# A nanobody against a Bacillales DUF503 protein

The target is a DUF503 domain-containing protein from Bacillales, possibly just one domain of the full protein. Its site combines strand residues, including H9, R11, L51, E84, L86 and D89, with loop residues around P13 to T16 and M45 to Q50.

Target sequence: MIIGTMTCHCRVPASTSLKDKRRVIKSVITRIKNRYNVSIAEVDMQDHQQLATIGMGVVANTKKQVERELNFALKVLDGEHELEVLSVDHWVG

Starting nanobody: QVQLQESGGGLVQAGGSLRLSCAASGSISSNAIMGWYRQAPGKQREFVAISVGDVTIYAGSVKGRFTISRDNAKNTVYLQMNSLEPEDTAVYYCNVENNGVLYWGQGTQVTVSA

Computed backbone of the complex, before any changes:
Amino acid sequence: MIIGTMTCHCRVPASTSLKDKRRVIKSVITRIKNRYNVSIAEVDMQDHQQLATIGMGVVANTKKQVERELNFALKVLDGEHELEVLSVDHWVG
Amino acid sequence: QVQLQESGGGLVQAGGSLRLSCAASGSISSNAIMGWYRQAPGKQREFVAISVGDVTIYAGSVKGRFTISRDNAKNTVYLQMNSLEPEDTAVYYCNVENNGVLYWGQGTQVTVSA
């Protein structure tokens, strides 16, 4: 059993309110949940109007499969025009 | 309403160090985001580092070499840049978000020669 995670530190630069930030974060999380078998949530900075920390996790039989699913989800984050991914902390066990 | 003044840029040899400063005039919340982005010629602006409250976040390419620090009494953010490489050559911009409003400095040139 292999477990992998990504912790993604993100910024919504155009956001002027918590509601604006949460709209963008909820949208991207929903898109990832609809396409991939990834556990995903905002895990820190919930009260900041521009910053969000998104945690993602995958359990699979192989390291290759874990990394593939996480990288698919990360591409969705990278492709969102309203979202800037600042850094990613990656761990595979 | 907020004006930003960067300083500390210049020419340095690879392996050297520079310290950038950005002072903000006007009223700044202690919980404002203060930080640094950079832009090399012909490239998109990229994130370098930010400070907000007790949290610091660094781009992967500078982690371990650059240190952001902040003096809230002076409304000033600093970027200590160690072990500089030619790839760090760019205009460095101070960036502040205060109460939903985003401010940019005019930039300071950092040039790292081989």
């Amino acid at each position: 059993m292999i477990i992998g995670t990504m912790t993604c530190h993100c910024r919504v630069p155009a956001s002027t309110s918590l509601k604006d930030k949460r709209r963008v974060i909820k949208s991207v999380i929903t898109r990832i949940k609809n396409r991939y078998n990834v556990s995903i949530a905002e895990v820190d900075m919930q009260d900041h109007q521009q910053l969000a920390t998104i945690g993602m996790g995958v359990v699979a039989n192989t390291k290759k499969q874990v990394e593939r699913e996480l990288n698919f989800a990360l591409k969705v984050l990278d492709g969102e025009h309203e979202l800037e991914v600042l850094s990613v902390d990656h761990w595979v066990g | 309403q907020v004006q930003l003044q960067e300083s500390g840029g210049g020419l340095v040899q690879a392996g050297g160090s520079l310290r950038l400063s950005c002072a903000a005039s006007g009223s700044i919340s202690s919980n404002a985001i203060m930080g640094w982005y950079r832009q090399a010629p012909g490239k998109q602006r990229e994130f370098v580092a930010i400070s907000v409250g007790d949290v610091t976040i660094y781009a992967g390419s500078v982690k371990g070499r650059f240190t952001i620090s902040r003096d809230n009494a002076k409304n000033t953010v600093y970027l200590q840049m160690n072990s500089l490489e030619p790839e760090d050559t760019a205009v460095y911009y101070c960036n502040v978000e205060n109460n939903g409003v985003l401010y940019w400095g005019q930039g300071t040139q950092v040039t790292v020669s081989a």

Numbering runs sequentially along each chain, with no antibody scheme applied. All structures and binding outcomes here are computed predictions, with no affinity measurements behind them. Each variant is built on and compared with the working design, the best one so far.

## The CDR3 loop and the contacts around target L51

The first variant combines N99Q and G100Q in CDR3. Binder N99 only grazes target Q49, while G100 lies lightly against target S15, T16 and Q49. Predicted binding is reduced. Q100 packs on target T16, but Q99 finds no steady partner. Binder I33 trades target H48 and L51 for Q50, I50 moves from target L51 to L86, and E97 gains a salt bridge to target R11. The lost nonpolar packing may outweigh these gains.

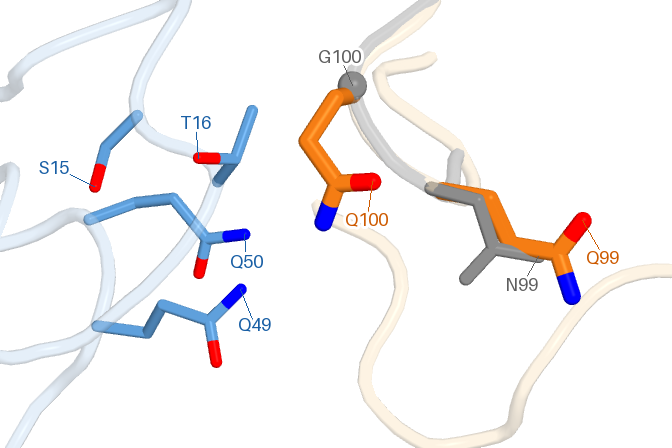
N99Q and G100Q near target S15, T16, Q49 and Q50, with the old binder laid onto the new pose, old side chains in gray, new ones in orange and target residues in blue. The close-ups each come from a single predicted structure, whose polar contacts are dashed; the text counts only contacts that most of the models share.

Next come E97S and G100Y. Binder E97 hydrogen-bonds to target Q49 and packs on Q50, and G100 skims the neighboring loops. The pair is predicted to destabilize the complex severely, and no reliable pose emerges. Serine may be too short to replace glutamate, or tyrosine too bulky for the glycine position.

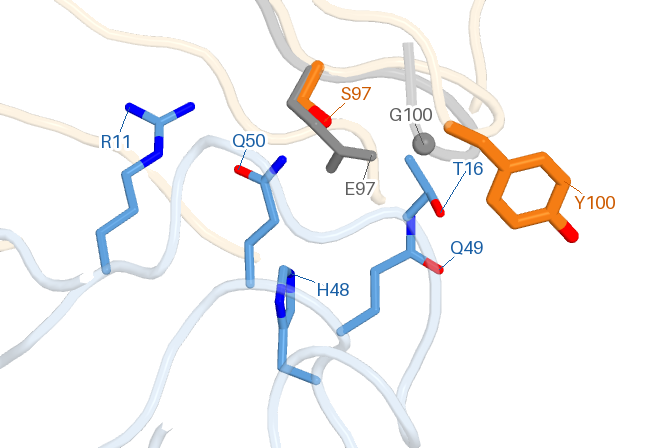
E97S and G100Y laid onto the earlier pose, with target R11, T16, H48, Q49 and Q50.

I33K and I50T replace a CDR1 isoleucine that rests on target R11, H48 and L51 and a CDR2 isoleucine that also meets L51. This variant is predicted to bind far worse, with no dependable placement on the target. Both replacements add polarity around a leucine, and lysine would bring positive charge near target R11, so either could be responsible.

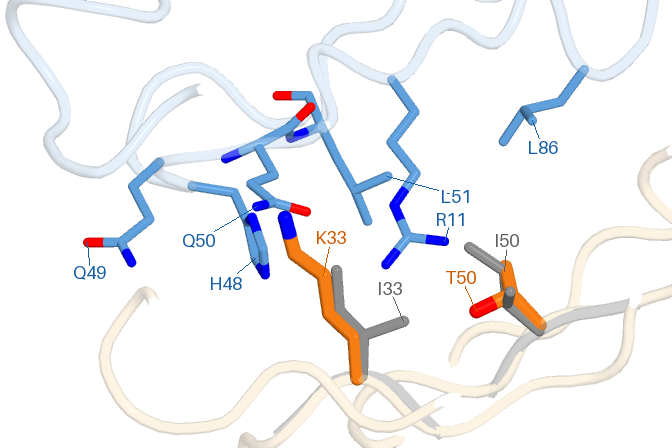
I33K and I50T laid onto the earlier pose, with target R11, H48, Q49, Q50, L51 and L86.

## CDR2 and the flank of CDR3

V52A shortens a CDR2 side chain that packs on target L51, and L102N replaces a CDR3 leucine in faint contact with target R11 and P13. Predicted binding is improved, and both enter the working design. A52 only brushes target H48 and L51, while N102 hydrogen-bonds to target R11 and the backbone of P13. Binder N31 also gains a backbone hydrogen bond to target H48, and V55 settles on target M45. The new polar contacts are a plausible source of the gain, though this pair alone cannot assign credit.

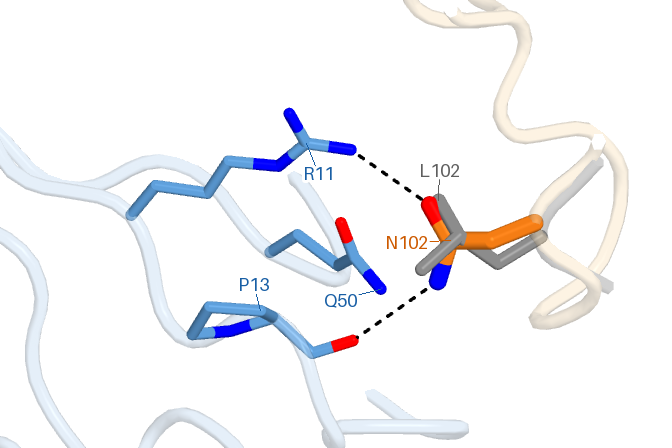
L102N beside target R11, P13 and Q50.

V55T alters the CDR2 valine now resting on target M45. It is predicted to stabilize the complex and is carried forward. Threonine still packs on M45, so the contacts do not explain the improvement. Its similar shape, with a hydroxyl in place of a methyl, may suit a partly exposed position.

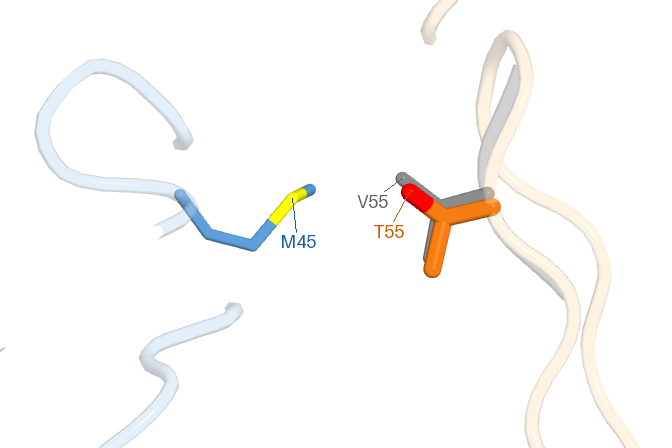
V55T next to target M45.

## CDR1 and the surroundings of target R11

I33Y puts an aromatic ring where the binder's isoleucine meets target R11, H48 and L51. The replacement is expected to hurt badly. Y33 packs on R11 and hydrogen-bonds to it, but no longer contacts H48 or L51, and binder N31 loses its bond to target H48. A compact aliphatic side chain seems to fit among these residues better than a long, flat ring.

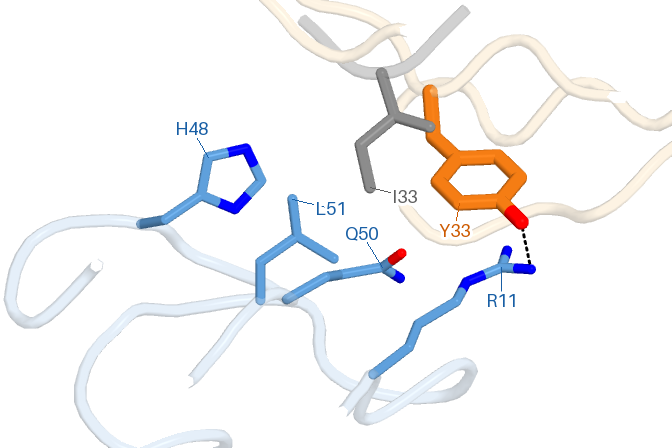
I33Y among target R11, H48, Q50 and L51.

I28L changes a CDR1 residue with no stable target partner. Predicted binding is essentially unchanged, and I28 stays. Leucine makes no steady contact either, consistent with a conservative replacement outside the interface.

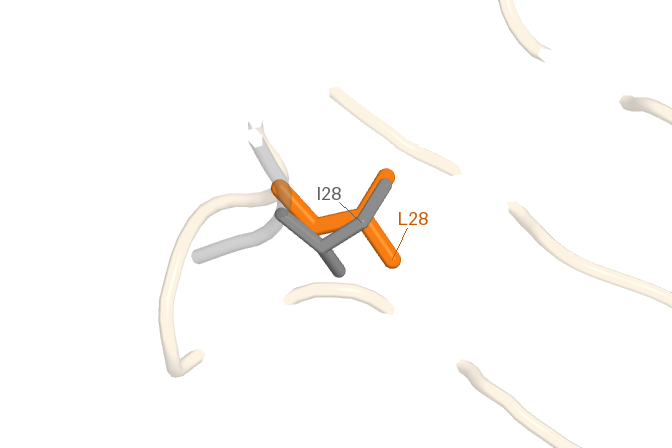
I28L, with no target residue close enough to draw.

N102L restores the starting leucine in place of the asparagine bonded to target R11 and the P13 backbone. The variant is predicted to bind worse, so N102 remains. Leucine makes only glancing contact with those residues, and the bond from binder N31 to target H48 disappears. This isolates a benefit of asparagine over leucine, probably because a polar side chain suits the arginine and backbone nearby.

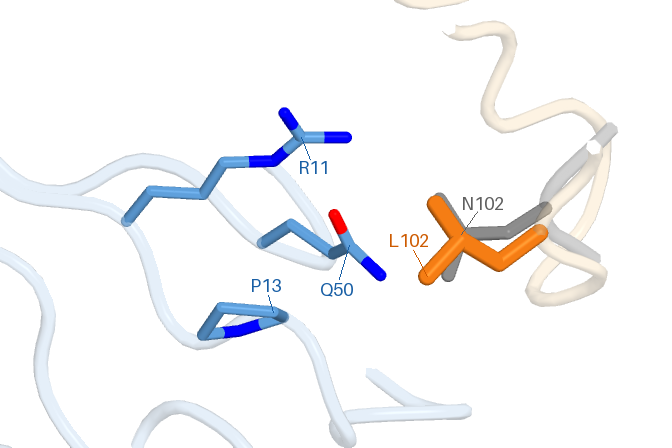
N102L beside target R11, P13 and Q50.

## The strand face and the edges of the site

I57T replaces the CDR2 isoleucine lying against target H9 and L86. Predicted binding is sharply reduced, and the nanobody has no well-defined pose. Threonine keeps the branching but is smaller and more polar, which suggests that this strand patch needs substantial hydrophobic cover.

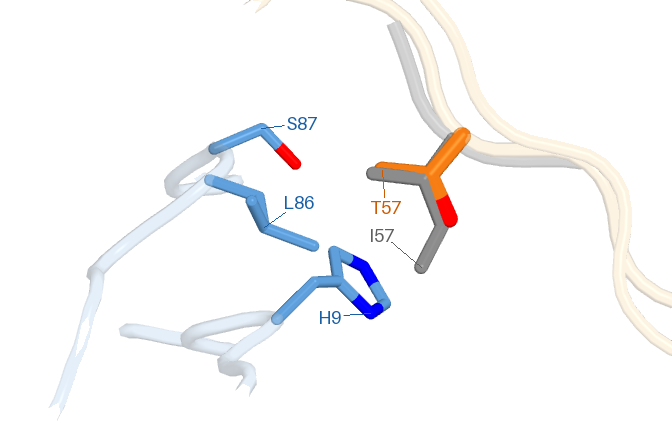
I57T opposite target H9, L86 and S87.

D54G removes a CDR2 side chain with no lasting target contact, while N102T replaces the asparagine bonded to target R11 and P13. Together they are predicted to stabilize the complex, and the working design takes both. G54 stays clear of the target, and T102 just grazes target P13 and Q50, so the asparagine's hydrogen bonds appear dispensable here. The contacts do not account for the gain. Glycine might ease the CDR2 turn, but neither replacement is tested alone.

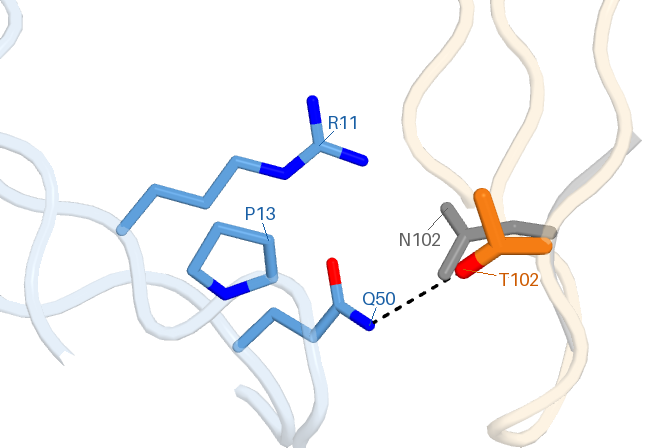
N102T beside target R11, P13 and Q50.

I28L returns, paired with V101K in CDR3. Neither original residue holds a steady contact with the target. The variant is predicted to bind about as well as the working design and is not adopted. Both new side chains also lack a steady partner, which probably explains why even an added charge matters little.

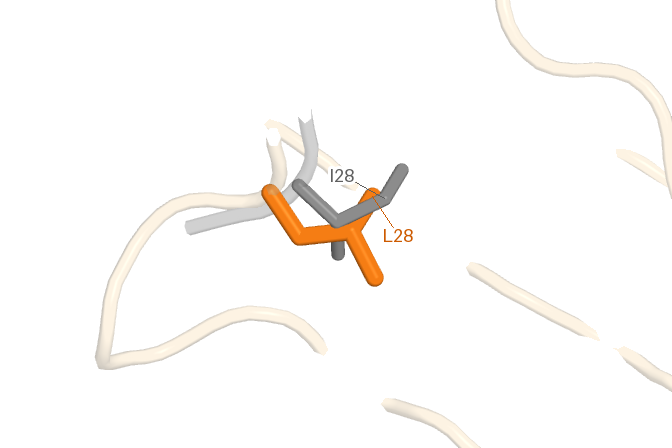
I28L from the variant with V101K, with no target residue in drawing range.

T56E and T102P change a CDR2 threonine without a consistent partner and the CDR3 threonine that skims target P13 and Q50. They are expected to hurt considerably. Neither new residue engages the target steadily. Binder I33 gains packing on target Q50 and E97 forms a salt bridge with target R11, while N31 loses its bond to target H48. Proline may distort CDR3, although the added charge at binder position 56 could also contribute.

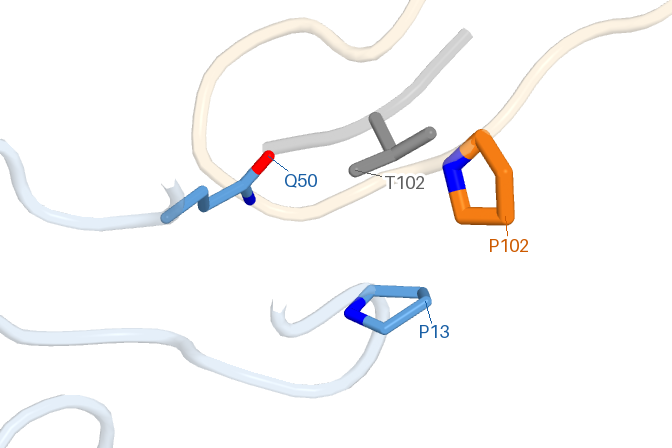
T102P near target P13 and Q50.

## CDR2 and CDR3 against the target loops

N95W and G100H enlarge two CDR3 residues: N95, which hydrogen-bonds to target R11, and G100, which lightly meets target S15, T16 and Q49. A large loss of binding is predicted, with no convincing pose. Tryptophan would likely disrupt the asparagine's bond and crowd R11, while histidine could restrict a loop that relies on glycine's flexibility.

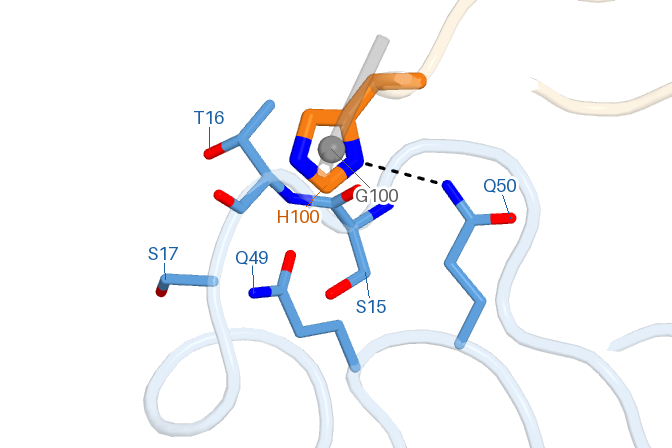
G100H near target S15, T16, S17, Q49 and Q50.

A52V returns valine to the position where the binder's alanine brushes target H48 and L51. Predicted binding stays about the same, and A52 is retained. Valine packs on target M45 and L51 without evident benefit. Either small side chain seems acceptable, which points to L102N as the likelier contributor when it was paired with V52A.

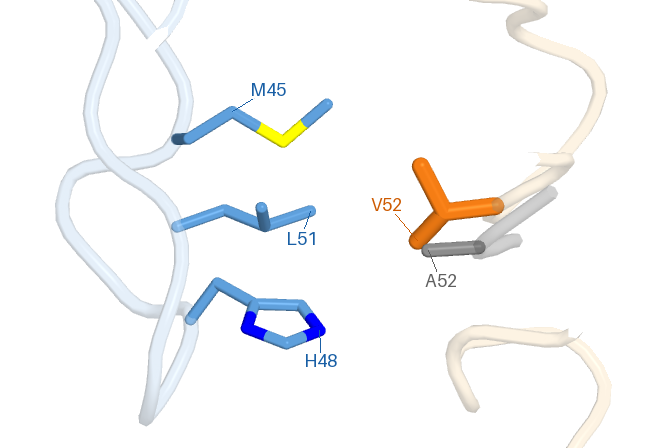
A52V among target M45, H48 and L51.

A52Y and E97Y place tyrosines at that same alanine and at the binder glutamate packed on target Q50. The variant is predicted to bind much worse and cannot be placed with confidence. The rings may crowd the target loop carrying H48 to Q50 from either side, though their separate effects are unknown.

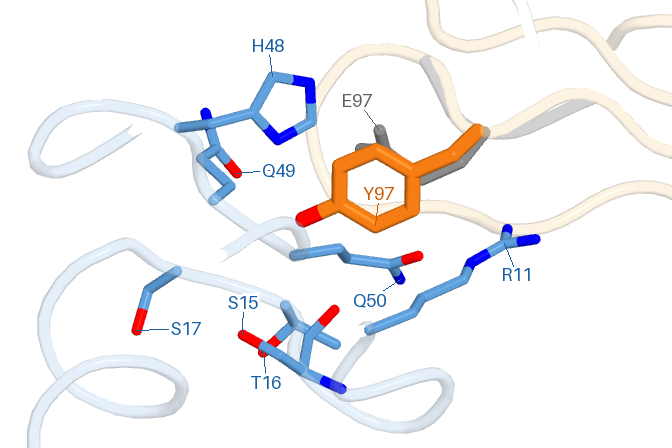
E97Y laid onto the earlier pose, with target R11, S15, T16, S17, H48, Q49 and Q50.

I50V and E97D each remove one carbon, from binder residues that pack on target L51 and Q50 respectively. The pair is predicted to destabilize the complex greatly. V50 leaves L51 and only grazes target L86. D97 keeps the Q50 packing, hydrogen-bonds to it and forms a salt bridge with target R11. Binder I33 gains contact with target Q50, and T55 again packs on target M45. These additions apparently cannot offset the lost L51 packing or a less suitable fit of aspartate.

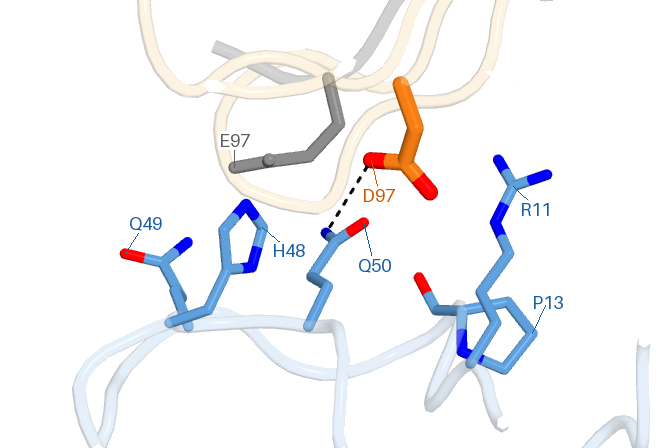
E97D among target R11, P13, H48, Q49 and Q50.

G100P and T102A replace CDR3 residues in light contact with the target, the glycine at S15, T16 and Q49 and the threonine at P13 and Q50. Predicted binding falls steeply. P100 only skims target T16, and A102 has no steady partner. Binder I33 packs on target Q50, E97 packs and forms a salt bridge with target R11, and N31 loses its bond to target H48. A stiffer loop or the missing hydroxyl may shift how the nanobody sits.

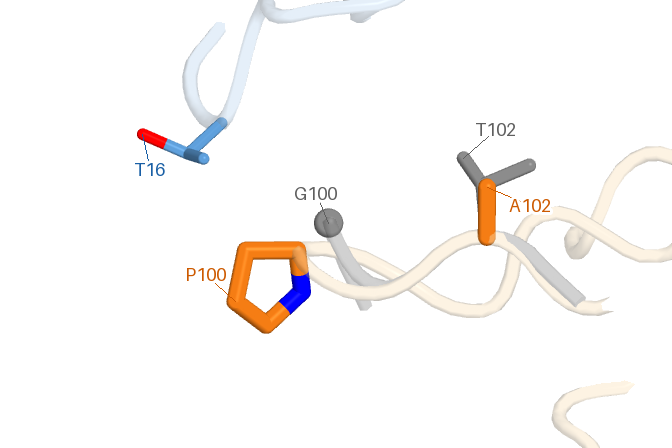
G100P and T102A near target T16, with the old binder laid onto the new pose.

## What this target wants from a binder

The best design carries V52A, D54G, V55T and L102T. It is predicted to bind far better than the starting nanobody, and its interface is modelled with confidence.

Final nanobody: QVQLQESGGGLVQAGGSLRLSCAASGSISSNAIMGWYRQAPGKQREFVAISAGGTTIYAGSVKGRFTISRDNAKNTVYLQMNSLEPEDTAVYYCNVENNGVTYWGQGTQVTVSA

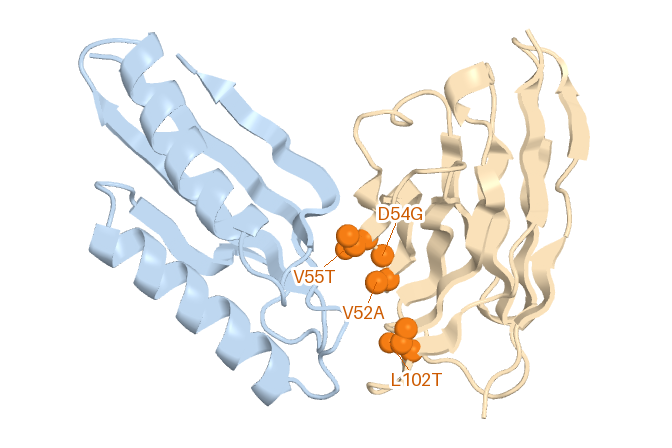
The final complex, with the target in pale blue, the binder in pale orange and side chains that differ from the start as orange spheres.

The predictions favor a core of binder isoleucines: I33 against target R11, H48 and L51, I50 against L51, and I57 against H9 and L86. Single replacements support this at positions 33 and 57, while the evidence for I50 comes from pairs.

Around that core, binder N31 makes a backbone hydrogen bond to target H48, N95 bonds to target R11, and E97 packs on target Q50. The framework contributes too, though it is never varied: Y37 hydrogen-bonds to target R11 and E84, F47 covers target L86, and K63 pairs with target D89.

At the binder's edges, the predictions favor threonine at 55, alanine or valine at 52, and a small polar residue at 102, with threonine there supported only alongside G54. Glycine is the safest choice at 100, since every pair that replaces it fares worse. Positions 28 and 101 tolerate the replacements tried.

The predictions argue against shrinking the core isoleucines or making them polar, crowding the target's loops with aromatic rings, and placing proline at binder position 100 or 102, though much of this rests on paired replacements. Extra contacts alone are a poor guide: every variant that gains a salt bridge from binder position 97 to target R11 is predicted to bind worse, and each also gives up either packing on target L51 or the backbone bond to target H48.